Biochemist: The target is a HigA family addiction module antidote protein from Rubritalea profundi: MSNTQQNKMKTIPRINPAVQLLKDELKHRIISQTKLAAECSVSKGMISDIVHDRKRISVEMALKLEAFLGIRANIWLEAQLNYEIHQARQCLKSA

The starting antibody Fv is: VH: QVQLVQSGAEVKKPGASVKVSCKASGYTFTSYFISWVRQAPGQGLEWMGVIGSIFPIKYAQKLQGRVTMTTDTSTSTAYMELRSLRSDDTAVYYCARGPPFSMAVWGQGTTVTVSS VL: DIQMTQSPSSLSASVGDRVTITCRASEDVSSFLSWYQQKPGKAPKLLIYAASKLQTGVPSRFSGSGSGTDFTLTISSLQPEDFATYYCQQTYNNSTFGQGTKLEIK

A model of the two together, with the target as the first chain:
Amino acid sequence: MSNTQQNKMKTIPRINPAVQLLKDELKHRIISQTKLAAECSVSKGMISDIVHDRKRISVEMALKLEAFLGIRANIWLEAQLNYEIHQARQCLKSA
Amino acid sequence: QVQLVQSGAEVKKPGASVKVSCKASGYTFTSYFISWVRQAPGQGLEWMGVIGSIFPIKYAQKLQGRVTMTTDTSTSTAYMELRSLRSDDTAVYYCARGPPFSMAVWGQGTTVTVSS
Amino acid sequence: DIQMTQSPSSLSASVGDRVTITCRASEDVSSFLSWYQQKPGKAPKLLIYAASKLQTGVPSRFSGSGSGTDFTLTISSLQPEDFATYYCQQTYNNSTFGQGTKLEIK
């Protein structure tokens, strides 16, 4: 059994990891949600929903994050997809 | 303050294995990838691979089969193990944290010497 | 693997000079290219990411340009502390570094 498989199973994130990455980057770069909204040409409400894990990151938003933060769109989307698959599998087990 | 602290220098014989640790502090460990990069004496930087909590591990093709990268999230520590050591594996081994395409924070480096 | 070729492999320059280092990718890497500075006995230091974005704390005399396959790092007015080896890195796919460019004082 690979250590990567065990690491994934032991590290079950409580929120979408793409959201956590965004929060960490905003903190480290000292960027407000208002500034992020302006740079991405979206409402502050949209950013607040993403940051509070109420709304998933779309392909369009991921491209905007790539342009502004320099983190590839596929990193945002793959992090989110892997999390969503994991959550769905857990729901199937509980059902 | 973001910091990566690596384990100490190692001296190994050909055929042995080495496992280098990289302890992270000052950030959310699971939000970032850890990359491993090595540098042989007088040579350039060589990417070895990357590990993240939510992605498949990627290894440099030339090291596939000899390298294993792992993490322990409870101690915020990444590990790189290189097996079947050869003399040309003598290098300084770095861990680095970054967004998936850049490495903004580096460990201090771990010297691994492989000699007969 | 995507090959990264830097030019020149070494150069000599004087304080105050404008210095240009180039990096060529064997395939289109879009803007996923970083530049690093390394001094002897030290870990590399990130200067530029996403081809042209300046890392926090890096002096504005450093700039990056390019996209696709051809990239340039420019130091507009060389300072004594800029003598080092410089590396480009593509992060598009299975990251790779250029061979390095050693910048020496003339």
């Amino acid at each position: 059994m690979s250590n990567t498989q065990q690491n994934k199973m032991k590290t079950i994130p409580r929120i979408n990891p793409a959201v956590q990455l965004l929060k960490d980057e905003l903190k480290h770069r000292i960027i407000s949600q208002t500034k992020l909204a302006a740079e991405c040409s979206v409402s502050k409400g949209m950013i607040s929903d993403i940051v509070h894990d109420r709304k998933r990151i779309s392909v369009e938003m991921a491209l905007k994050l790539e342009a502004f933060l320099g983190i590839r769109a596929n990193i945002w989307l793959e992090a989110q997809l892997n999390y969503e698959i994991h959550q769905a599998r857990q729901c199937l087990k509980s059902a | 303050q973001v910091q990566l602290v690596q384990s100490g220098a190692e001296v190994k014989k050909p055929g042995a294995s080495v496992k280098v640790s990289c302890k992270a502090s000052g950030y959310t460990f699971t939000s970032y990838f850890i990359s491993w990069v090595r540098q042989a004496p007088g040579q350039g930087l060589e990417w070895m691979g990357v590990i993240g909590s939510i992605f498949p591990i990627k290894y440099a093709q030339k090291l596939q089969g000899r390298v294993t990268m792992t993490t322990d999230t409870s101690t915020s520590t990444a590990y790189m193990e290189l097996r079947s050591l050869r003399s040309d594996d003598t290098a300084v081994y770095y861990c680095a944290r970054g967004p998936p395409f850049s490495m903004a924070v580096w460990g201090q480096g771990t010297t691994v010497t492989v000699s007969s | 693997d995507i090959q990264m070729t830097q030019s020149p492999s070494s150069l000599s320059a004087s304080v105050g000079d404008r210095v240009t280092i180039t990096c060529r990718a064997s395939e289109d890497v879009s803007s996923f290219l970083s530049w690093y500075q390394q001094k002897p006995g030290k870990a590399p230091k990130l200067l530029i990411y996403a081809a042209s974005k300046l890392q926090t704390g890096v002096p504005s005399r450093f700039s990056g340009s390019g996209s696709g396959t051809d990239f340039t790092l420019t130091i507009s007015s060389l300072q004594p502390e800029d003598f080092a080896t410089y590396y480009c890195q593509q992060t598009y796919n299975n990251s790779t570094f250029g061979q390095g460019t050693k910048l020496e004082i003339k």

Where do they meet?

Structural biologist: Numbering runs sequentially along each chain; binder residues carry VH or VL, and unprefixed residues are the target's. VH lies against helical residues from P17 to E25 and I75 to N82, while VL reaches R29 and E66. Both touch the loop holding I71 and R72. All structures and binding changes here are computed by a model, not measured.

Biochemist: Does VH F55Y lose affinity for the target?

Structural biologist: No, predicted affinity is preserved. This CDR-H2 ring still rests on E78 and A79. Tyrosine adds packing on I75 and a hydrogen bond to its backbone, without evident benefit, so the starting design remains the current lead.

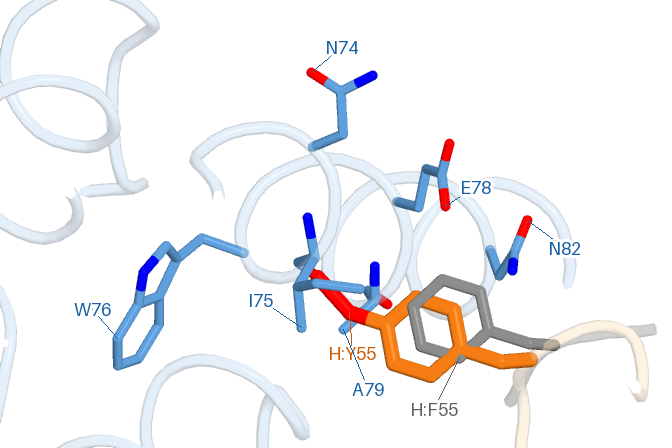
VH F55Y near I75, E78 and A79, with the old side chain gray, the new one orange and target residues blue. Each close-up shows one of several predicted models, with close polar atoms joined by dashes; the text counts only contacts that most of the models share.

Biochemist: Should I prioritize VH G26Y and S31H with VL F32K?

Structural biologist: No, predicted binding falls. In the current lead, VH G26 has no steady contact, VH S31 hydrogen-bonds to D24, and VL F32 lies against E66 and R72. Lysine might repel R72, but the mutant's placement is too uncertain to tell.

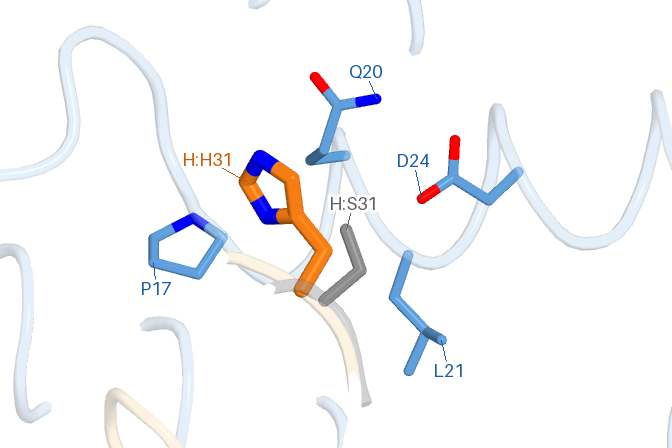
VH S31H near L21 and D24, laid onto the earlier pose.

Biochemist: Is VH P100D a tighter or looser binder than the current lead?

Structural biologist: Tighter, in the model, so it becomes the current lead. The CDR-H3 proline packed on I75; aspartate forms a salt bridge with R72 and hydrogen-bonds to its backbone. That charge pairing probably helps, though the pose also shifts, bringing VL K53 against L69 and G70.

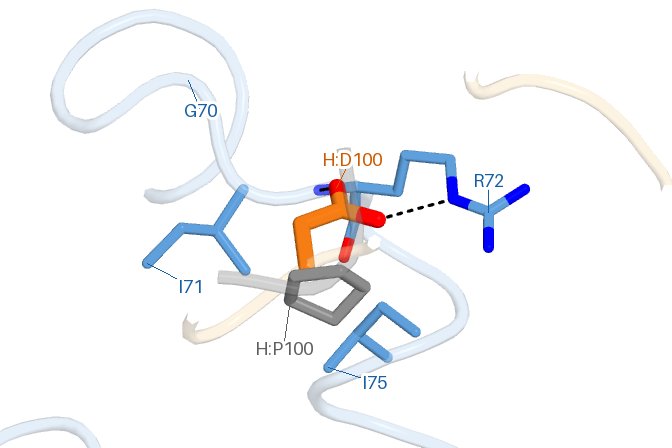
VH P100D near I71, R72 and I75.

Biochemist: Does VL F32D with A50S lose affinity?

Structural biologist: Yes, the predicted loss is large. The CDR-L1 ring of VL F32 covered E66 and R72, while VL A50 grazed G70. Aspartate removes that ring and might repel E66, but no reliable pose emerges to test the idea.

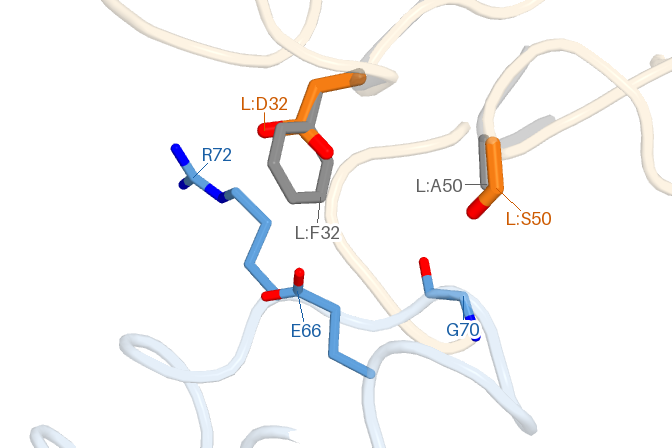
VL F32D and A50S near E66, G70 and R72, laid onto the earlier pose.

Biochemist: Is VH F33V and F55L with VL Y49G worth prioritizing?

Structural biologist: No, computed binding drops. This removes aromatic rings from I75, from E78 and A79, and from R29 and G70, respectively. Lost packing is plausible, but the pose is uncertain and no single replacement can be blamed.

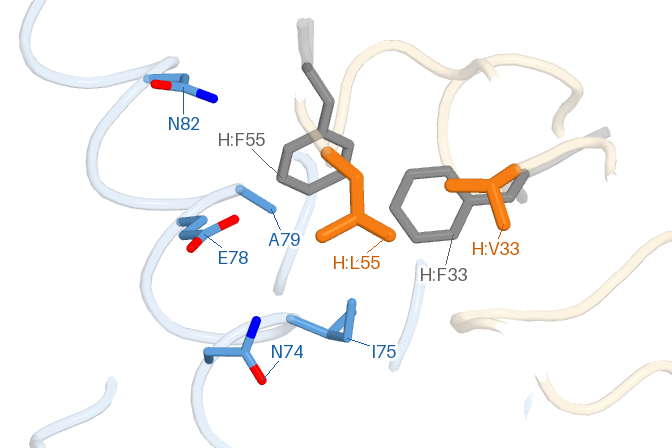
VH F55L and F33V near I75, E78 and A79.

Biochemist: Is VH F55S alone tighter or looser?

Structural biologist: Neither; predicted affinity roughly matches the current lead, which stays. Serine gives up the packing on E78 and A79, suggesting that this ring contributes little.

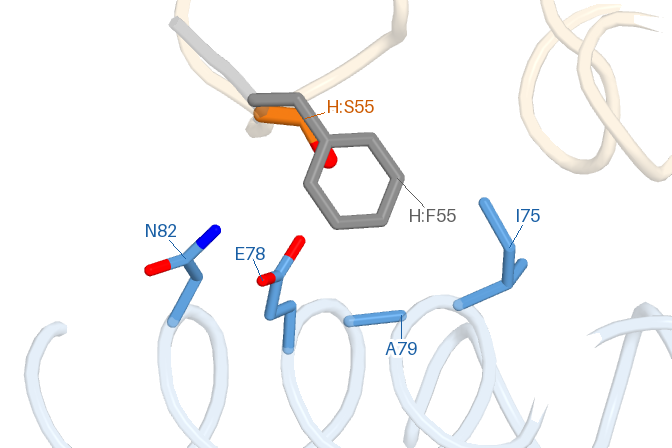
VH F55S near E78 and A79.

Biochemist: Does VH F55Y with VL Y49W and K53A cost affinity?

Structural biologist: Yes, modelled affinity falls, and the pose is unreliable. VL Y49 contacted R29 and G70, while VL K53 hydrogen-bonded to the A67 backbone and lay along L69 and G70. VH F55Y was neutral earlier, so I suspect the VL replacements.

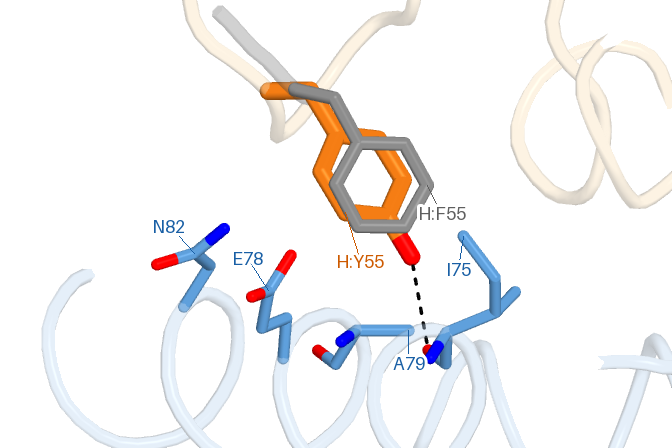
VH F55Y near I75, E78 and A79.

Biochemist: Should I prioritize VL S31K, Y49F and T91S together?

Structural biologist: Yes, predicted binding rises, making this the current lead. In CDR-L3, VL S91 keeps the backbone hydrogen bond to R72 and adds another, while VH D100 settles against I71 and R72. Framework VL F49 stays on G70 but loses the bond to R29; VL K31 makes no steady contact. A better grip on R72 may explain the gain, though no replacement is isolated.

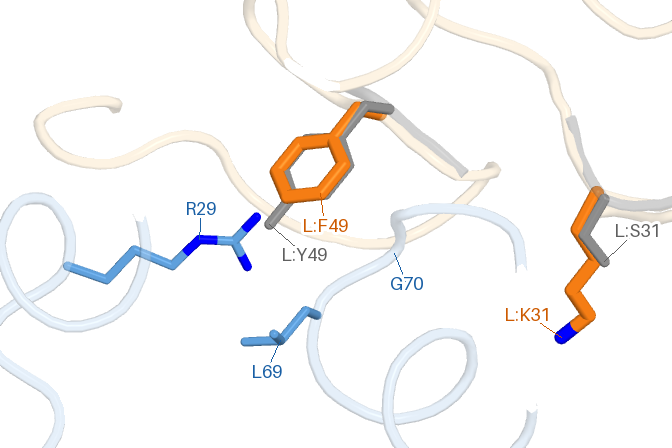
VL Y49F and S31K near R29, L69 and G70.

Biochemist: Does VH F101E bind tighter or looser?

Structural biologist: Looser, by prediction. The phenylalanine only brushed R72, and glutamate finds no steady partner. Neighbouring VH D100 loses its I71 packing and its bond to the R72 backbone, so a second acid may unsettle CDR-H3.

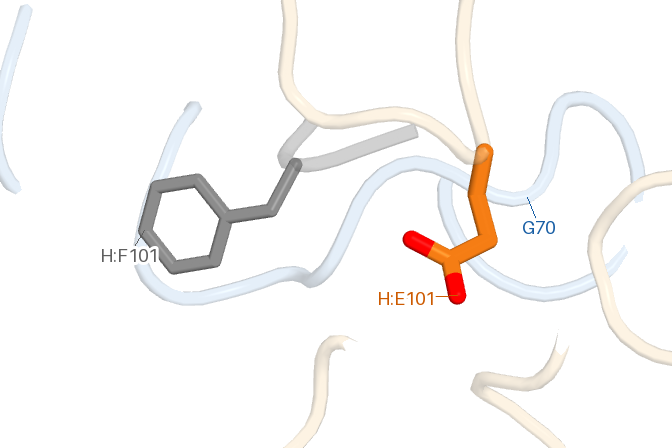
VH F101E near G70, with the earlier binder laid onto the new pose.

Biochemist: Does VH G52N with S102M lose affinity?

Structural biologist: No, it gains predicted affinity and becomes the current lead. Neither position had a steady contact, and now VH M102 just reaches G70. CDR-H2 packing shifts, with VH I54 trading A79 for N82 and VH F55 meeting I75, but these small changes offer no clear explanation.

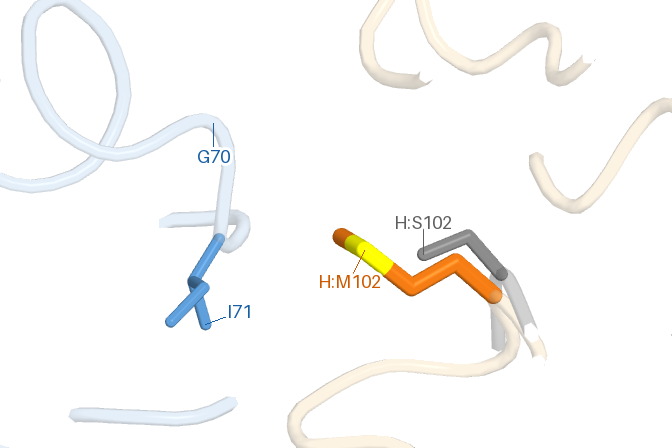
VH S102M near G70 and I71.

Biochemist: Would you prioritize VH Y27N?

Structural biologist: Yes, computed binding improves, and it is carried forward. Neither residue at this CDR-H1 position steadily touches the target, so contacts don't explain the gain.

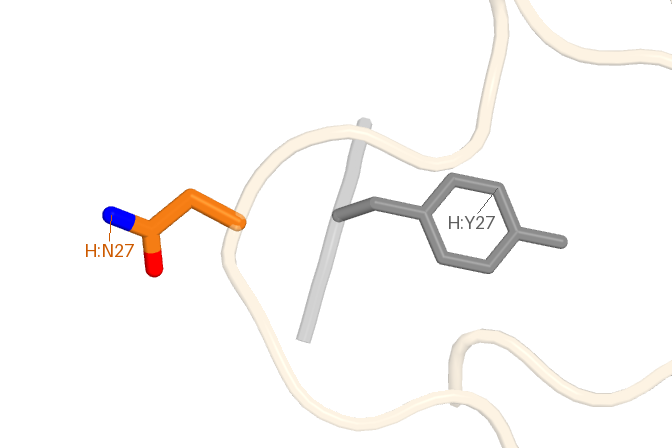
VH Y27N, with no target residue close enough to draw.

Biochemist: Is VH Y32R tighter or looser than the current lead?

Structural biologist: Much looser, the model predicts. This CDR-H1 tyrosine lay across L21, D24, E25 and H28, hydrogen-bonding to the last two. Arginine makes only a salt bridge with E25, which apparently cannot replace that broad fit.

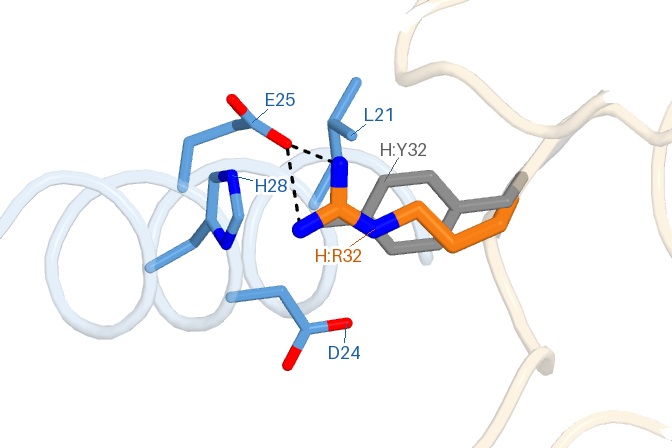
VH Y32R near L21, D24, E25 and H28.

Biochemist: Do VH I54R and D100S with VL S91R lose affinity?

Structural biologist: Yes, heavily, in the prediction. VH R54 gains a salt bridge with D24, but VH S100 and VL R91 give up the salt bridge and hydrogen bonds to R72. The pose shifts, and VH Y32 leaves L21 and D24. Swapping an acid for a base around R72 probably hurts, though the effects are entangled.

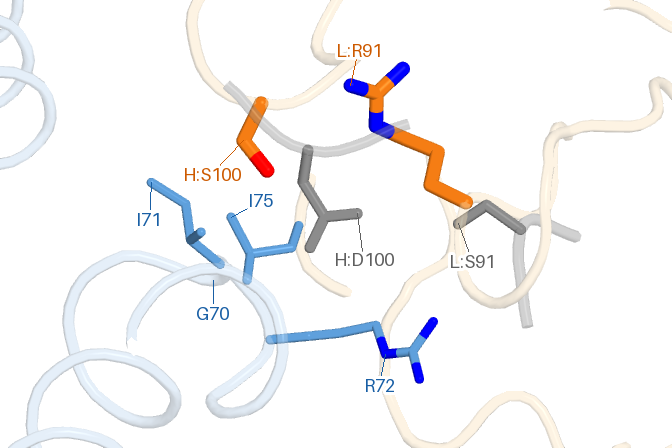
VH D100S and VL S91R near I71, R72 and I75.

Biochemist: Should I prioritize VH S31G and I54L with VL S30E?

Structural biologist: Yes, predicted binding rises, and this becomes the current lead. VH G31 loses the serine's contact with L21, VH L54 keeps P17 but leaves A79, and VL E30 has no steady partner. VH F101 now packs on R72, which might help, but the cause is unclear.

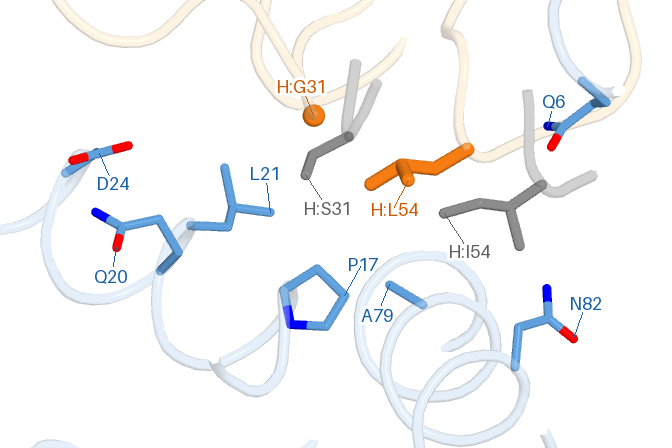
VH I54L and S31G near P17, L21 and A79.

Biochemist: Is VH M102H with VL F32Q and A50T tighter or looser?

Structural biologist: Neither, as modelled, so the current lead stands. VL T50 gains a hydrogen bond to the G70 backbone, VL Q32 keeps R72 but leaves E66, and VH H102 still only skims G70. R72 loses VH F101 packing and a bond from VL S91, so gains and losses may cancel.

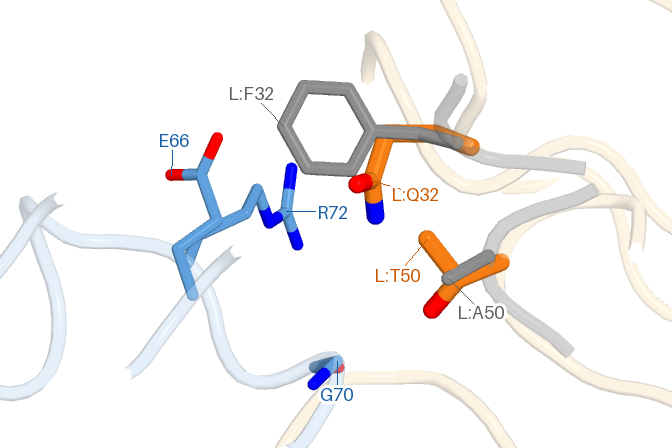
VL F32Q and A50T near E66, G70 and R72.

Biochemist: Does VH Y32F lose affinity?

Structural biologist: Yes, predicted affinity falls sharply. Removing the hydroxyl removes the hydrogen bond to E25, and the ring no longer sits on L21, D24 and E25. The pose shifts, and VH T28 loses its bond to D24. The hydroxyl seems to hold the ring in place.

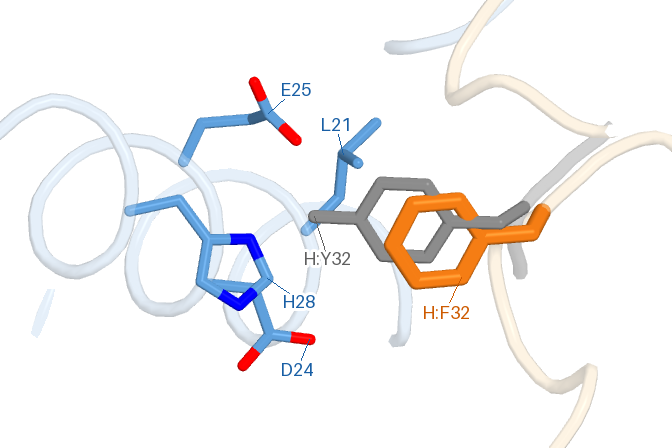
VH Y32F near L21, D24 and E25.

Biochemist: Should I prioritize VH Y32H, S53N and P56S?

Structural biologist: No, computed binding falls. VH H32 merely grazes D24, VH N53 brushes T11, and VH S56 makes no steady contact. VH T28 again loses D24. Losing the tyrosine is the likeliest cause, given the single replacements there.

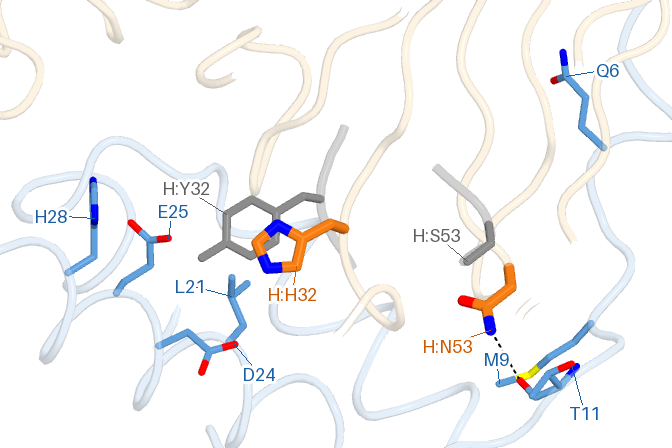
VH Y32H and S53N near T11, L21, D24 and E25.

Biochemist: Which design comes out best overall?

Structural biologist: The current lead, predicted to bind far better than the start, with a confidently modelled interface. It carries VH Y27N, S31G, G52N, I54L, P100D and S102M, plus VL S30E, S31K, Y49F and T91S: VH: QVQLVQSGAEVKKPGASVKVSCKASGNTFTGYFISWVRQAPGQGLEWMGVINSLFPIKYAQKLQGRVTMTTDTSTSTAYMELRSLRSDDTAVYYCARGPDFMMAVWGQGTTVTVSS VL: DIQMTQSPSSLSASVGDRVTITCRASEDVEKFLSWYQQKPGKAPKLLIFAASKLQTGVPSRFSGSGSGTDFTLTISSLQPEDFATYYCQQSYNNSTFGQGTKLEIK

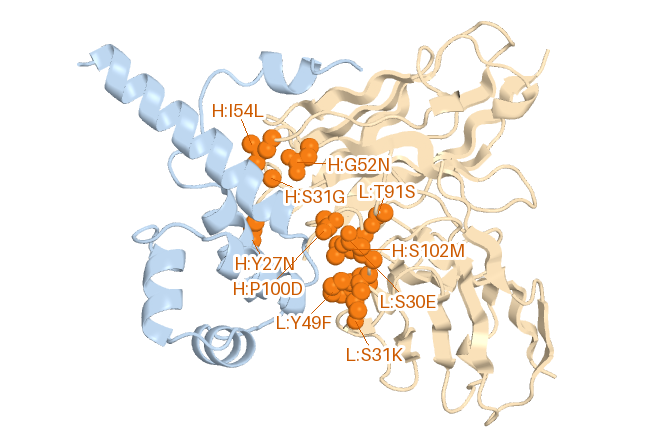
The final complex, with the target pale blue, the binder pale orange and side chains that differ from the start as orange spheres.

Biochemist: So what does this target want from a binder?

Structural biologist: The predictions favor two anchors. One is tyrosine at VH 32, its ring on L21, D24 and E25 and its hydroxyl bonded to E25, with VH T28 holding D24. The other surrounds R72: aspartate at VH 100 for the salt bridge, a small hydrogen-bonding serine at VL 91, and phenylalanine at VH 101.

Around them, the favored design keeps nonpolar side chains on I75 (VH F33), P17 (VH L54) and G70 (VL F49), with VL K53 bonding to the A67 and F68 backbone, though none was tested alone. VH 55 tolerates tyrosine or serine.

The predictions argue against replacing VH Y32, even with phenylalanine, and against glutamate at VH 101. Charged residues at VL 32 and arginine at VL 91 also look risky, though they appear only in combinations. An added salt bridge is no guarantee of a predicted gain when it comes at the expense of an anchor.